# Editing a nanobody against a 5-oxoprolinase subunit B family protein

Our target was a 5-oxoprolinase subunit B family protein from Actinomycetes, possibly just one domain of it: PEATPDPVVLPVVFDGPDLAEVARLVGLAVPELVRALTAAELTVAFGGFAPGFGYLTGLLPELHVPRRATPRTRVPAGAVALAGEFAGVYPRASPGGWQLVGRTDAVLFDVQREPPALLRPGVPVRFREVS

Our starting binder was a 124-residue nanobody: QVKLEESGGGSVQTGGSLRLTCAASGRTSGIILMGWFRQAPGKEREFVSGIVFAIDEIGYADSVKGRFTISRDNAKNTVDLQMNSLKPEDTAIYYCAALVRRPGGSLGSFEYYWGQGTQVTVSS

Backbone model:
Amino acid sequence: PEATPDPVVLPVVFDGPDLAEVARLVGLAVPELVRALTAAELTVAFGGFAPGFGYLTGLLPELHVPRRATPRTRVPAGAVALAGEFAGVYPRASPGGWQLVGRTDAVLFDVQREPPALLRPGVPVRFREVS
Amino acid sequence: QVKLEESGGGSVQTGGSLRLTCAASGRTSGIILMGWFRQAPGKEREFVSGIVFAIDEIGYADSVKGRFTISRDNAKNTVDLQMNSLKPEDTAIYYCAALVRRPGGSLGSFEYYWGQGTQVTVSS
């Protein structure tokens, strides 16, 4: 049977250090990029393939950007980032080369929920801009 | 459809090395990532290593970092797992997996494909 839960809405502060560079790479002003990201209808591609990191698919091709040539030695937990066709959220501080566009404090795991994990394969996801 | 065929498994003593190869065939143009999982007797299948093709990103489980190296040949349809400094706890069936975008499908449509597995046995 079809499991089509309501989209998970992730609140994102779009203040990432690569936001302006991503906007430049895709030929948009920053507010246009933020609107395009919040309009994206994303889906969790998989769990378990790269544990601790969720890969979100659904970005329009014009929003695809390469990884940074030189990865950062430390990306903070909750960083919202883009690489290739994917968006993602860093689950813990780690090295990483994705373009950092924002951050989220979303509760990704809550034992009082059924199921407790928020981002499971196939779950629809949307970003929402917050201040 | 996509077919995955593993090779290179076998028996080795602690501290030894093996190299696994996974070859993908069939409709391979939709493959977005390939990697390796393993399953020891009585345990759940666990992630070992993988490559996200479009962005050339590589991941490793913490238990294998520094000992295993995943690589992709120029053909794009094969991945290798070089396993060094093997330990008895690495004993498992190793499965190749590919995540494939469905043909003509929406941006969020994917399927996993799995190989039949190859046994790796590490003796003390």

The site spanned strands and loops. The target offered an aromatic surface of Phe46, Phe49, Tyr55, Phe86 and Trp98, along with polar Thr43 and Thr57 and charged Arg67 and Glu85.

All structures here came from modelling, and all binding effects were predicted from those models, not measured. Numbering runs sequentially along each chain, without an antibody scheme. Every edit was to the nanobody, and each variant was compared with the best design so far, the incumbent.

## Gly108 to Leu, Tyr112 to Gln

We began in CDR3, where Gly108 grazed target Thr43 and Thr57, and Tyr112 rested on target Phe46. Predicted binding was essentially unchanged, and the starting design stayed. Leu108 only brushed its neighbors and Gln112 made no lasting contact, suggesting that the tyrosine's packing was dispensable.

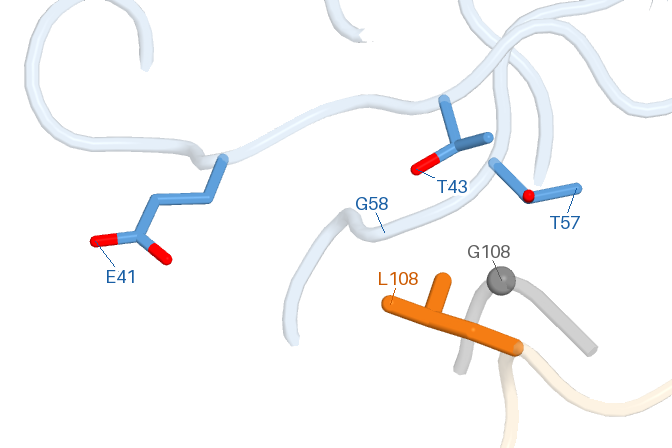
Gly108 to Leu near target Glu41, Thr43, Thr57 and Gly58, with the old residue gray, the new orange and the target blue. In every panel, a dashed line is a polar contact in that particular model; some don't hold up in repeat predictions, and the text doesn't count them.

## Val52 to Lys, Gly108 to Ala, Tyr112 to Phe

CDR2's Val52 lay against target Tyr55 and Phe86, Gly108 near the target threonines, and Tyr112 on target Phe46. This variant came out behind in the prediction. It had no reliable pose, but burying lysine's charge among aromatic rings was a plausible cost.

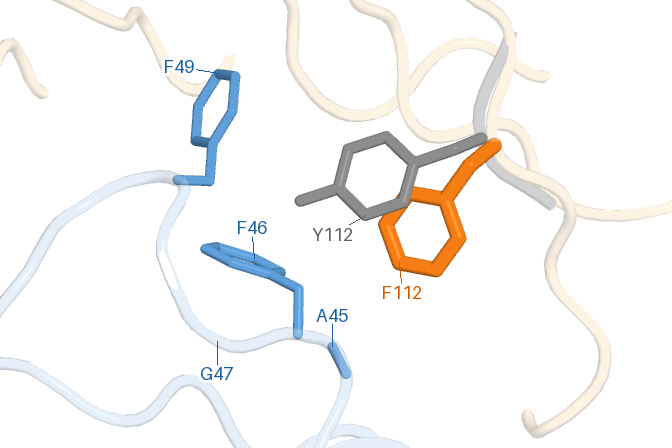
Tyr112 to Phe, overlaid on the earlier pose, near target Ala45, Phe46 and Phe49.

## Leu33 to Gly, Gly50 to Ala

Leu33 in CDR1 touched target Phe46 and Phe49, while Gly50 in CDR2 skimmed Phe49. The calculation found little difference, so the incumbent remained. Gly33 lost its contacts, but Ala50 settled against target Phe49, perhaps compensating.

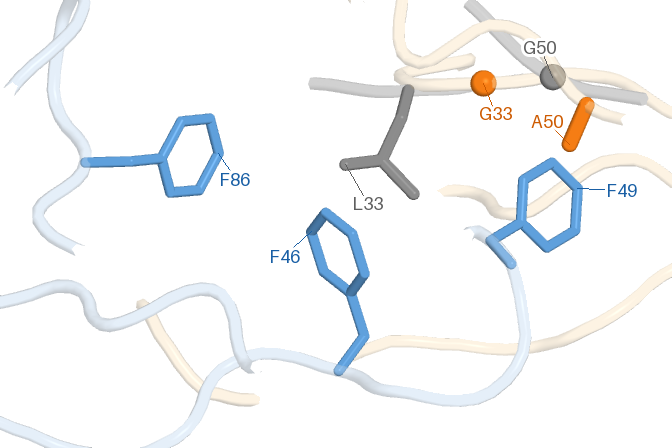
Leu33 to Gly and Gly50 to Ala beside target Phe46, Phe49 and Phe86.

## Phe110 to Lys, Tyr112 to Lys

In CDR3, Phe110 leaned on target Ala45 and Thr57, and Tyr112 on target Phe46. The prediction was roughly a tie, and neither edit was kept. Lys110 grazed target Ala45 and Phe46, Lys112 held nothing, and binder Leu33 left target Phe49. The contacts did not explain this tolerance.

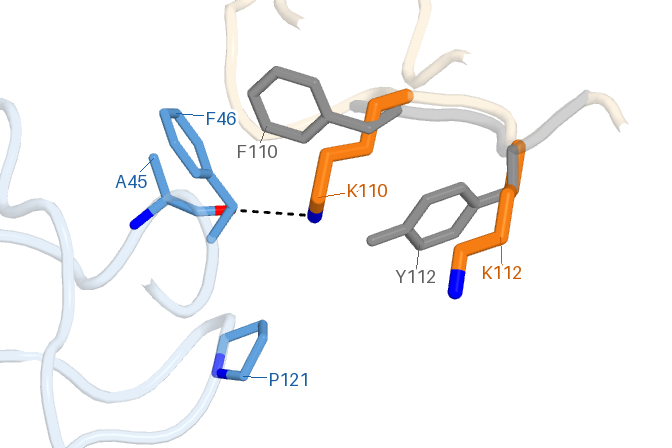
Phe110 to Lys and Tyr112 to Lys near target Ala45, Phe46 and Pro121, with the old binder overlaid on the new pose.

## Leu33 to Lys, Leu99 to Phe

Both leucines, from CDR1 and CDR3, met target Phe46, and Leu33 also reached Phe49. The variant was a poorer predicted binder. Its placement was uncertain; a charge on this greasy patch, or crowding by the new ring, could have been responsible.

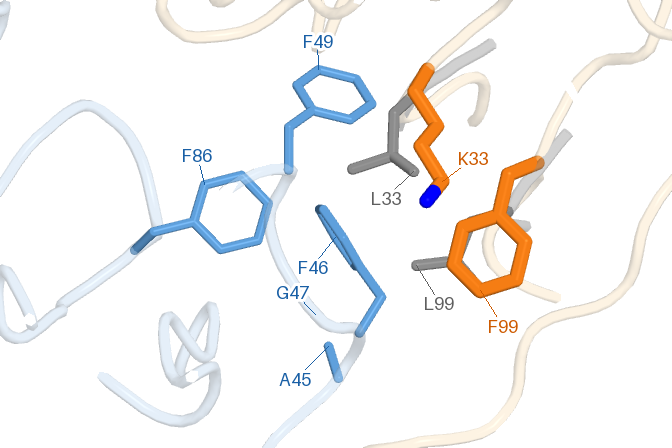
Leu33 to Lys and Leu99 to Phe near target Ala45, Phe46, Phe49 and Phe86.

## Gly35 to Phe, Gly50 to Arg

These glycines, in CDR1 and CDR2, each lightly touched target Phe49. The calculation disfavored the pair of edits. No dependable pose emerged, though large side chains may have filled space that the target's ring needed.

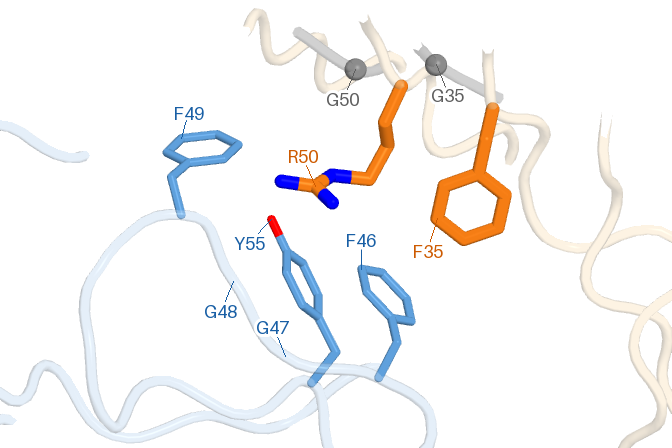
Gly50 to Arg and Gly35 to Phe around target Phe46, Phe49 and Tyr55.

## Ala54 to Val, Tyr112 to Ala

Ala54 in CDR2 brushed target Glu85, and Tyr112 still lay on target Phe46. The modelled interaction held level, leaving the incumbent in place. Val54 gained packing against target Phe86 while Ala112 lost contact, so the effects may have been small or offsetting.

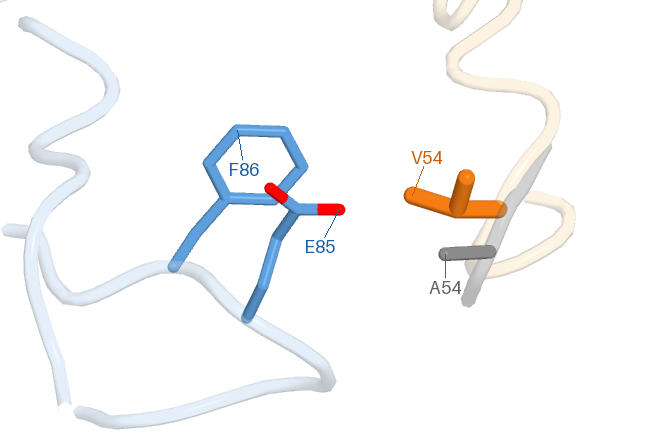
Ala54 to Val beside target Glu85 and Phe86.

## Leu33 to Phe, Gly108 to Asn

Leu33 sat on target Phe46 and Phe49, and Gly108 hovered by target Thr43 and Thr57. This variant came out ahead in the prediction and became the incumbent.

Phe33 packed against target Phe46. Asn108 hydrogen-bonded to both target threonines and to the backbone of target Glu41 and Gly58. An amide can both donate and accept hydrogen bonds, which probably suited this polar patch better than leucine had, although neither edit was tested alone.

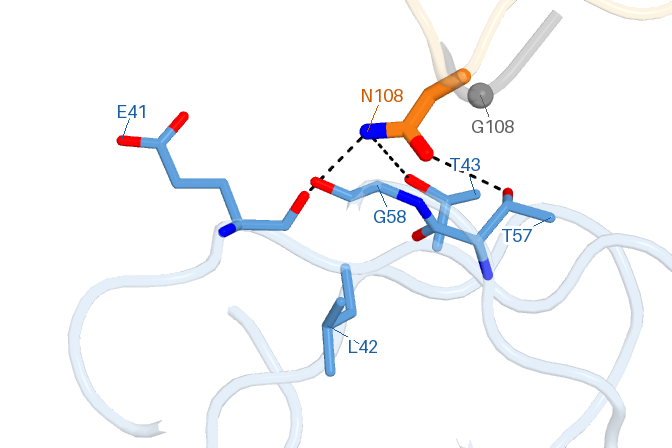
Gly108 to Asn among target Glu41, Thr43, Thr57 and Gly58.

## Glu57 to Tyr, Leu99 to Lys

CDR2's Glu57 now hydrogen-bonded to target Tyr55 and Trp98 and lay against Phe49 and Trp98. Leu99 covered target Ala45 and Phe46. The modelled interaction got far weaker. No pose was trustworthy, but losing the carboxylate and charging a hydrophobic contact were both likely penalties.

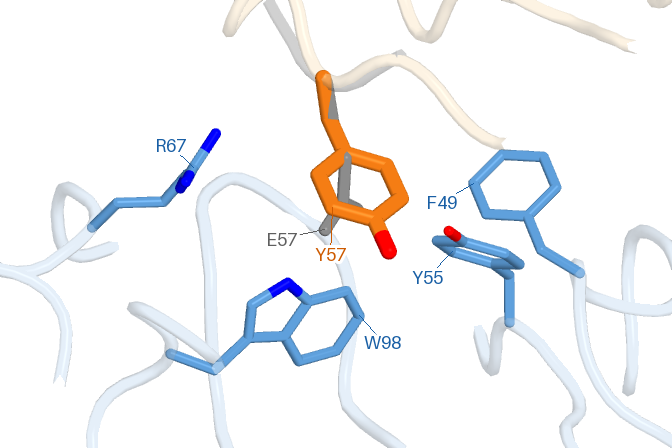
Glu57 to Tyr, overlaid on the earlier pose, near target Phe49, Tyr55, Arg67 and Trp98.

## Val52 to Leu, Leu99 to Thr

Val52 nestled among target Phe46, Tyr55 and Phe86, with Leu99 on target Ala45 and Phe46. These edits were predicted to diminish binding. The pose was unresolved; leucine may have overfilled valine's space, or threonine offered too little nonpolar surface.

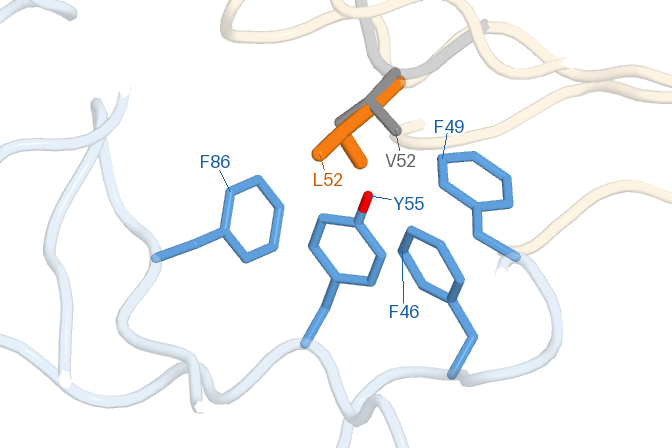
Val52 to Leu among target Phe46, Phe49, Tyr55 and Phe86.

## Leu107 to Ile, Asn108 to Glu, Phe110 to Val

Along CDR3, Leu107 touched target Gly58 and Leu60, Asn108 held its hydrogen bonds, and Phe110 met target Ala45. The variant fell behind in the prediction and could not be placed reliably. Glutamate's side chain cannot ordinarily donate hydrogen bonds and might have repelled target Glu41.

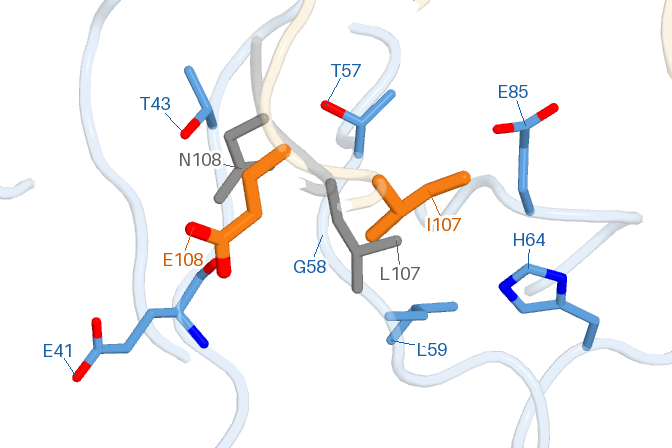
Asn108 to Glu and Leu107 to Ile near target Glu41, Thr43, Thr57 and Gly58.

## Ile55 to Leu, Glu57 to Met, Ile58 to Trp

In CDR2, Ile55 contacted target Ala83, Phe86 and Trp98, Glu57 bonded to target Tyr55 and Trp98, and Ile58 grazed target Phe49. The result was a far poorer predicted binder, with no settled pose. Losing the carboxylate was again a suspect, though either companion edit could have contributed.

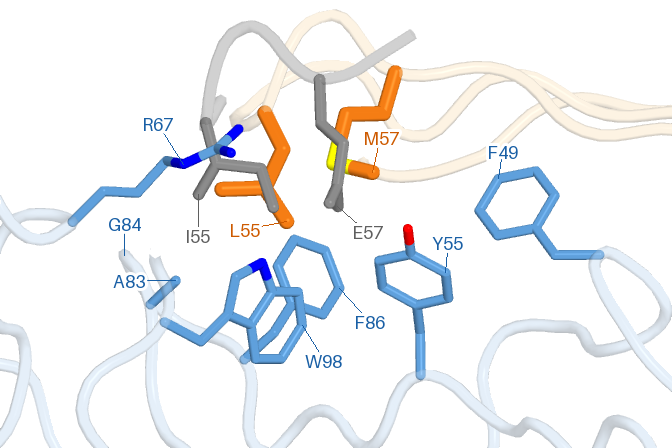
Ile55 to Leu and Glu57 to Met near target Tyr55, Arg67, Phe86 and Trp98.

## Ala54 to Gly, Arg102 to Lys, Tyr112 to Trp

Ala54 skimmed target Glu85 and Phe86, CDR3's Arg102 had no steady partner, and Tyr112 now hydrogen-bonded to the backbone of target Ala45. The calculation favored this variant, and it became the incumbent.

Gly54 and Lys102 held nothing, and Trp112 only brushed target Phe46. Elsewhere, binder Val52 gained target Phe49 and Ile55 gained target Arg67, while binder Ile32 left target Phe86 and Asp62 lost its salt bridge to target Arg92. The benefit may have come from a subtle reseating.

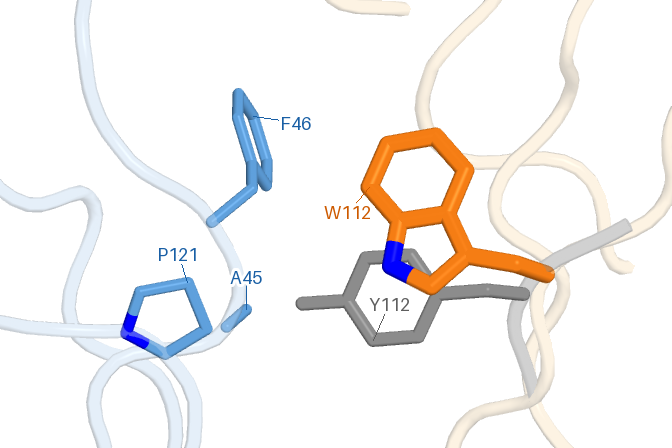
Tyr112 to Trp near target Ala45, Phe46 and Pro121.

## Glu57 to Ser, Arg101 to Phe

Glu57 bonded to target Tyr55 and Trp98, and CDR3's Arg101 formed a salt bridge with target Glu85. The calculation strongly disfavored the variant. Its pose was unclear, but serine was probably too short to reach, and phenylalanine had no charge to pair.

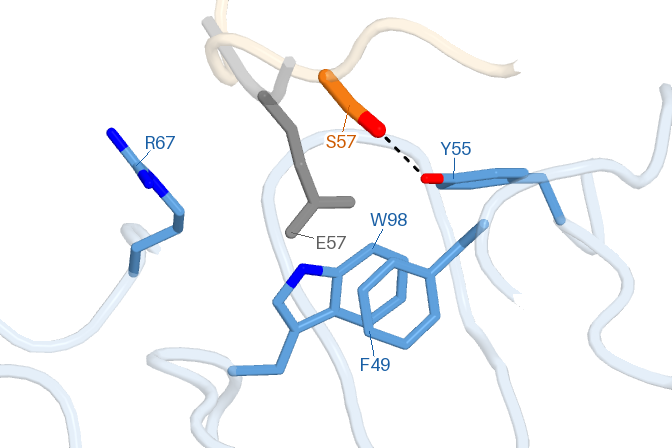
Glu57 to Ser near target Phe49, Tyr55, Arg67 and Trp98.

## Val52 to Ile, Arg101 to Asp

Val52 touched target Phe46, Phe49, Tyr55 and Phe86, and Arg101 paired with target Glu85. This variant came out far behind in the prediction, without a credible pose. Aspartate presumably turned attraction into repulsion, and isoleucine may have crowded the rings.

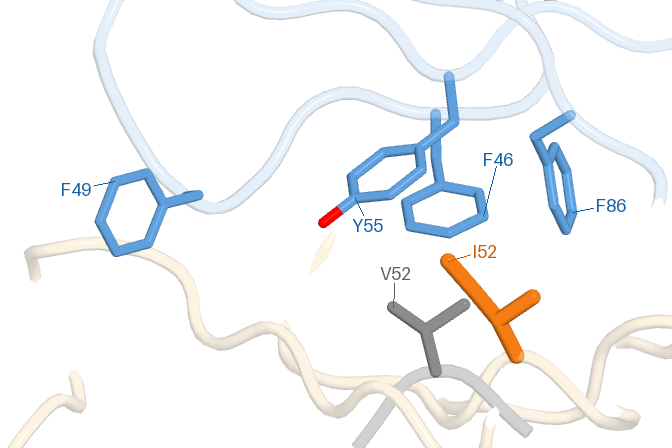
Val52 to Ile among target Phe46, Phe49, Tyr55 and Phe86.

## Gly50 to Trp, Trp112 to Gln

Gly50 grazed target Phe49, and Trp112 grazed target Phe46. The modelled interaction got weaker.

Gln112 made no stable contact, while Trp50 spread across target Phe46 through Phe49 and Tyr55. Binder Ile32 and Phe37 gained packing, but binder Phe33 lost target Phe49, and Val52 lost target Phe46 and Phe49. The big ring seemed to displace better-fitting neighbors.

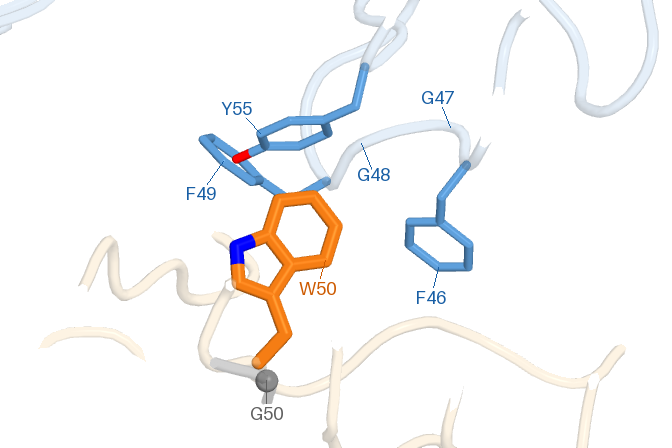
Gly50 to Trp with target Phe46, Gly47, Gly48, Phe49 and Tyr55.

## Met34 to Val, Ser106 to Gly

Neither Met34 in CDR1 nor Ser106 in CDR3 steadily touched the target. The edits were predicted to boost binding, and both were kept. The new residues made no steady contact either, but binder Ile32 regained target Phe86. An indirect effect on loop shape was possible, though the contacts could not establish it.

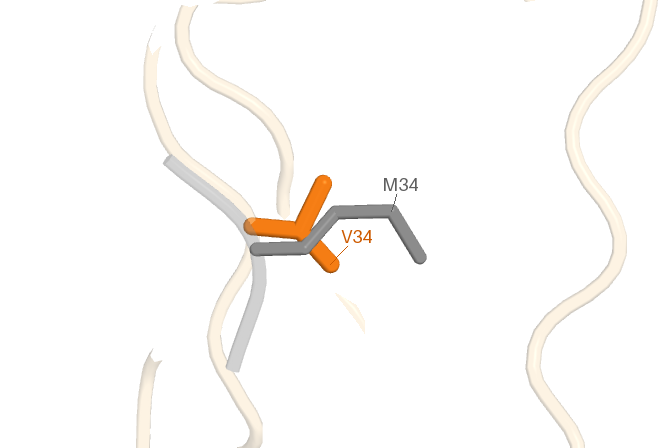
Met34 to Val, with no target residue close enough to be drawn.

## The resulting design

That variant was the best overall: QVKLEESGGGSVQTGGSLRLTCAASGRTSGIIFVGWFRQAPGKEREFVSGIVFGIDEIGYADSVKGRFTISRDNAKNTVDLQMNSLKPEDTAIYYCAALVRKPGGGLNSFEWYWGQGTQVTVSS

It carried Leu33 to Phe, Met34 to Val, Ala54 to Gly, Arg102 to Lys, Ser106 to Gly, Gly108 to Asn and Tyr112 to Trp. It was a far better predicted binder than the start, with a moderately confident interface.

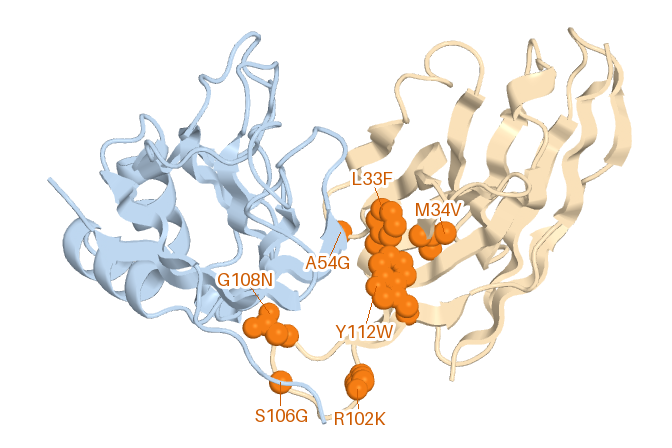
The final complex, with the target pale blue, the binder pale orange and the changed side chains as orange spheres.

## What this target wants

Because edits came in groups, each position's lesson is an inference. The predictions favored hydrophobic side chains fitted to the target's aromatic surface: binder Phe33 and Leu99 on target Phe46, compact Val52 among the rings, Ile32 on target Phe86, and Ile55 against target Phe86 and Trp98. Binder Leu107 added packing on target Gly58 and Leu60.

They also favored matched polar partners. Binder Asn108 offered an amide to target Thr43, Thr57 and nearby backbone. Binder Glu57 bonded to target Tyr55 and Trp98 and, in the final model, paired with target Arg67, while binder Arg101 paired with target Glu85. Binder position 112 was comparatively forgiving.

The calculations argued against lysine at binder positions 33, 52 and 99, bulk at 35 and 50, and anything larger than valine at 52. Above all, they favored keeping Glu57 and Arg101, since every variant that replaced either came out far behind.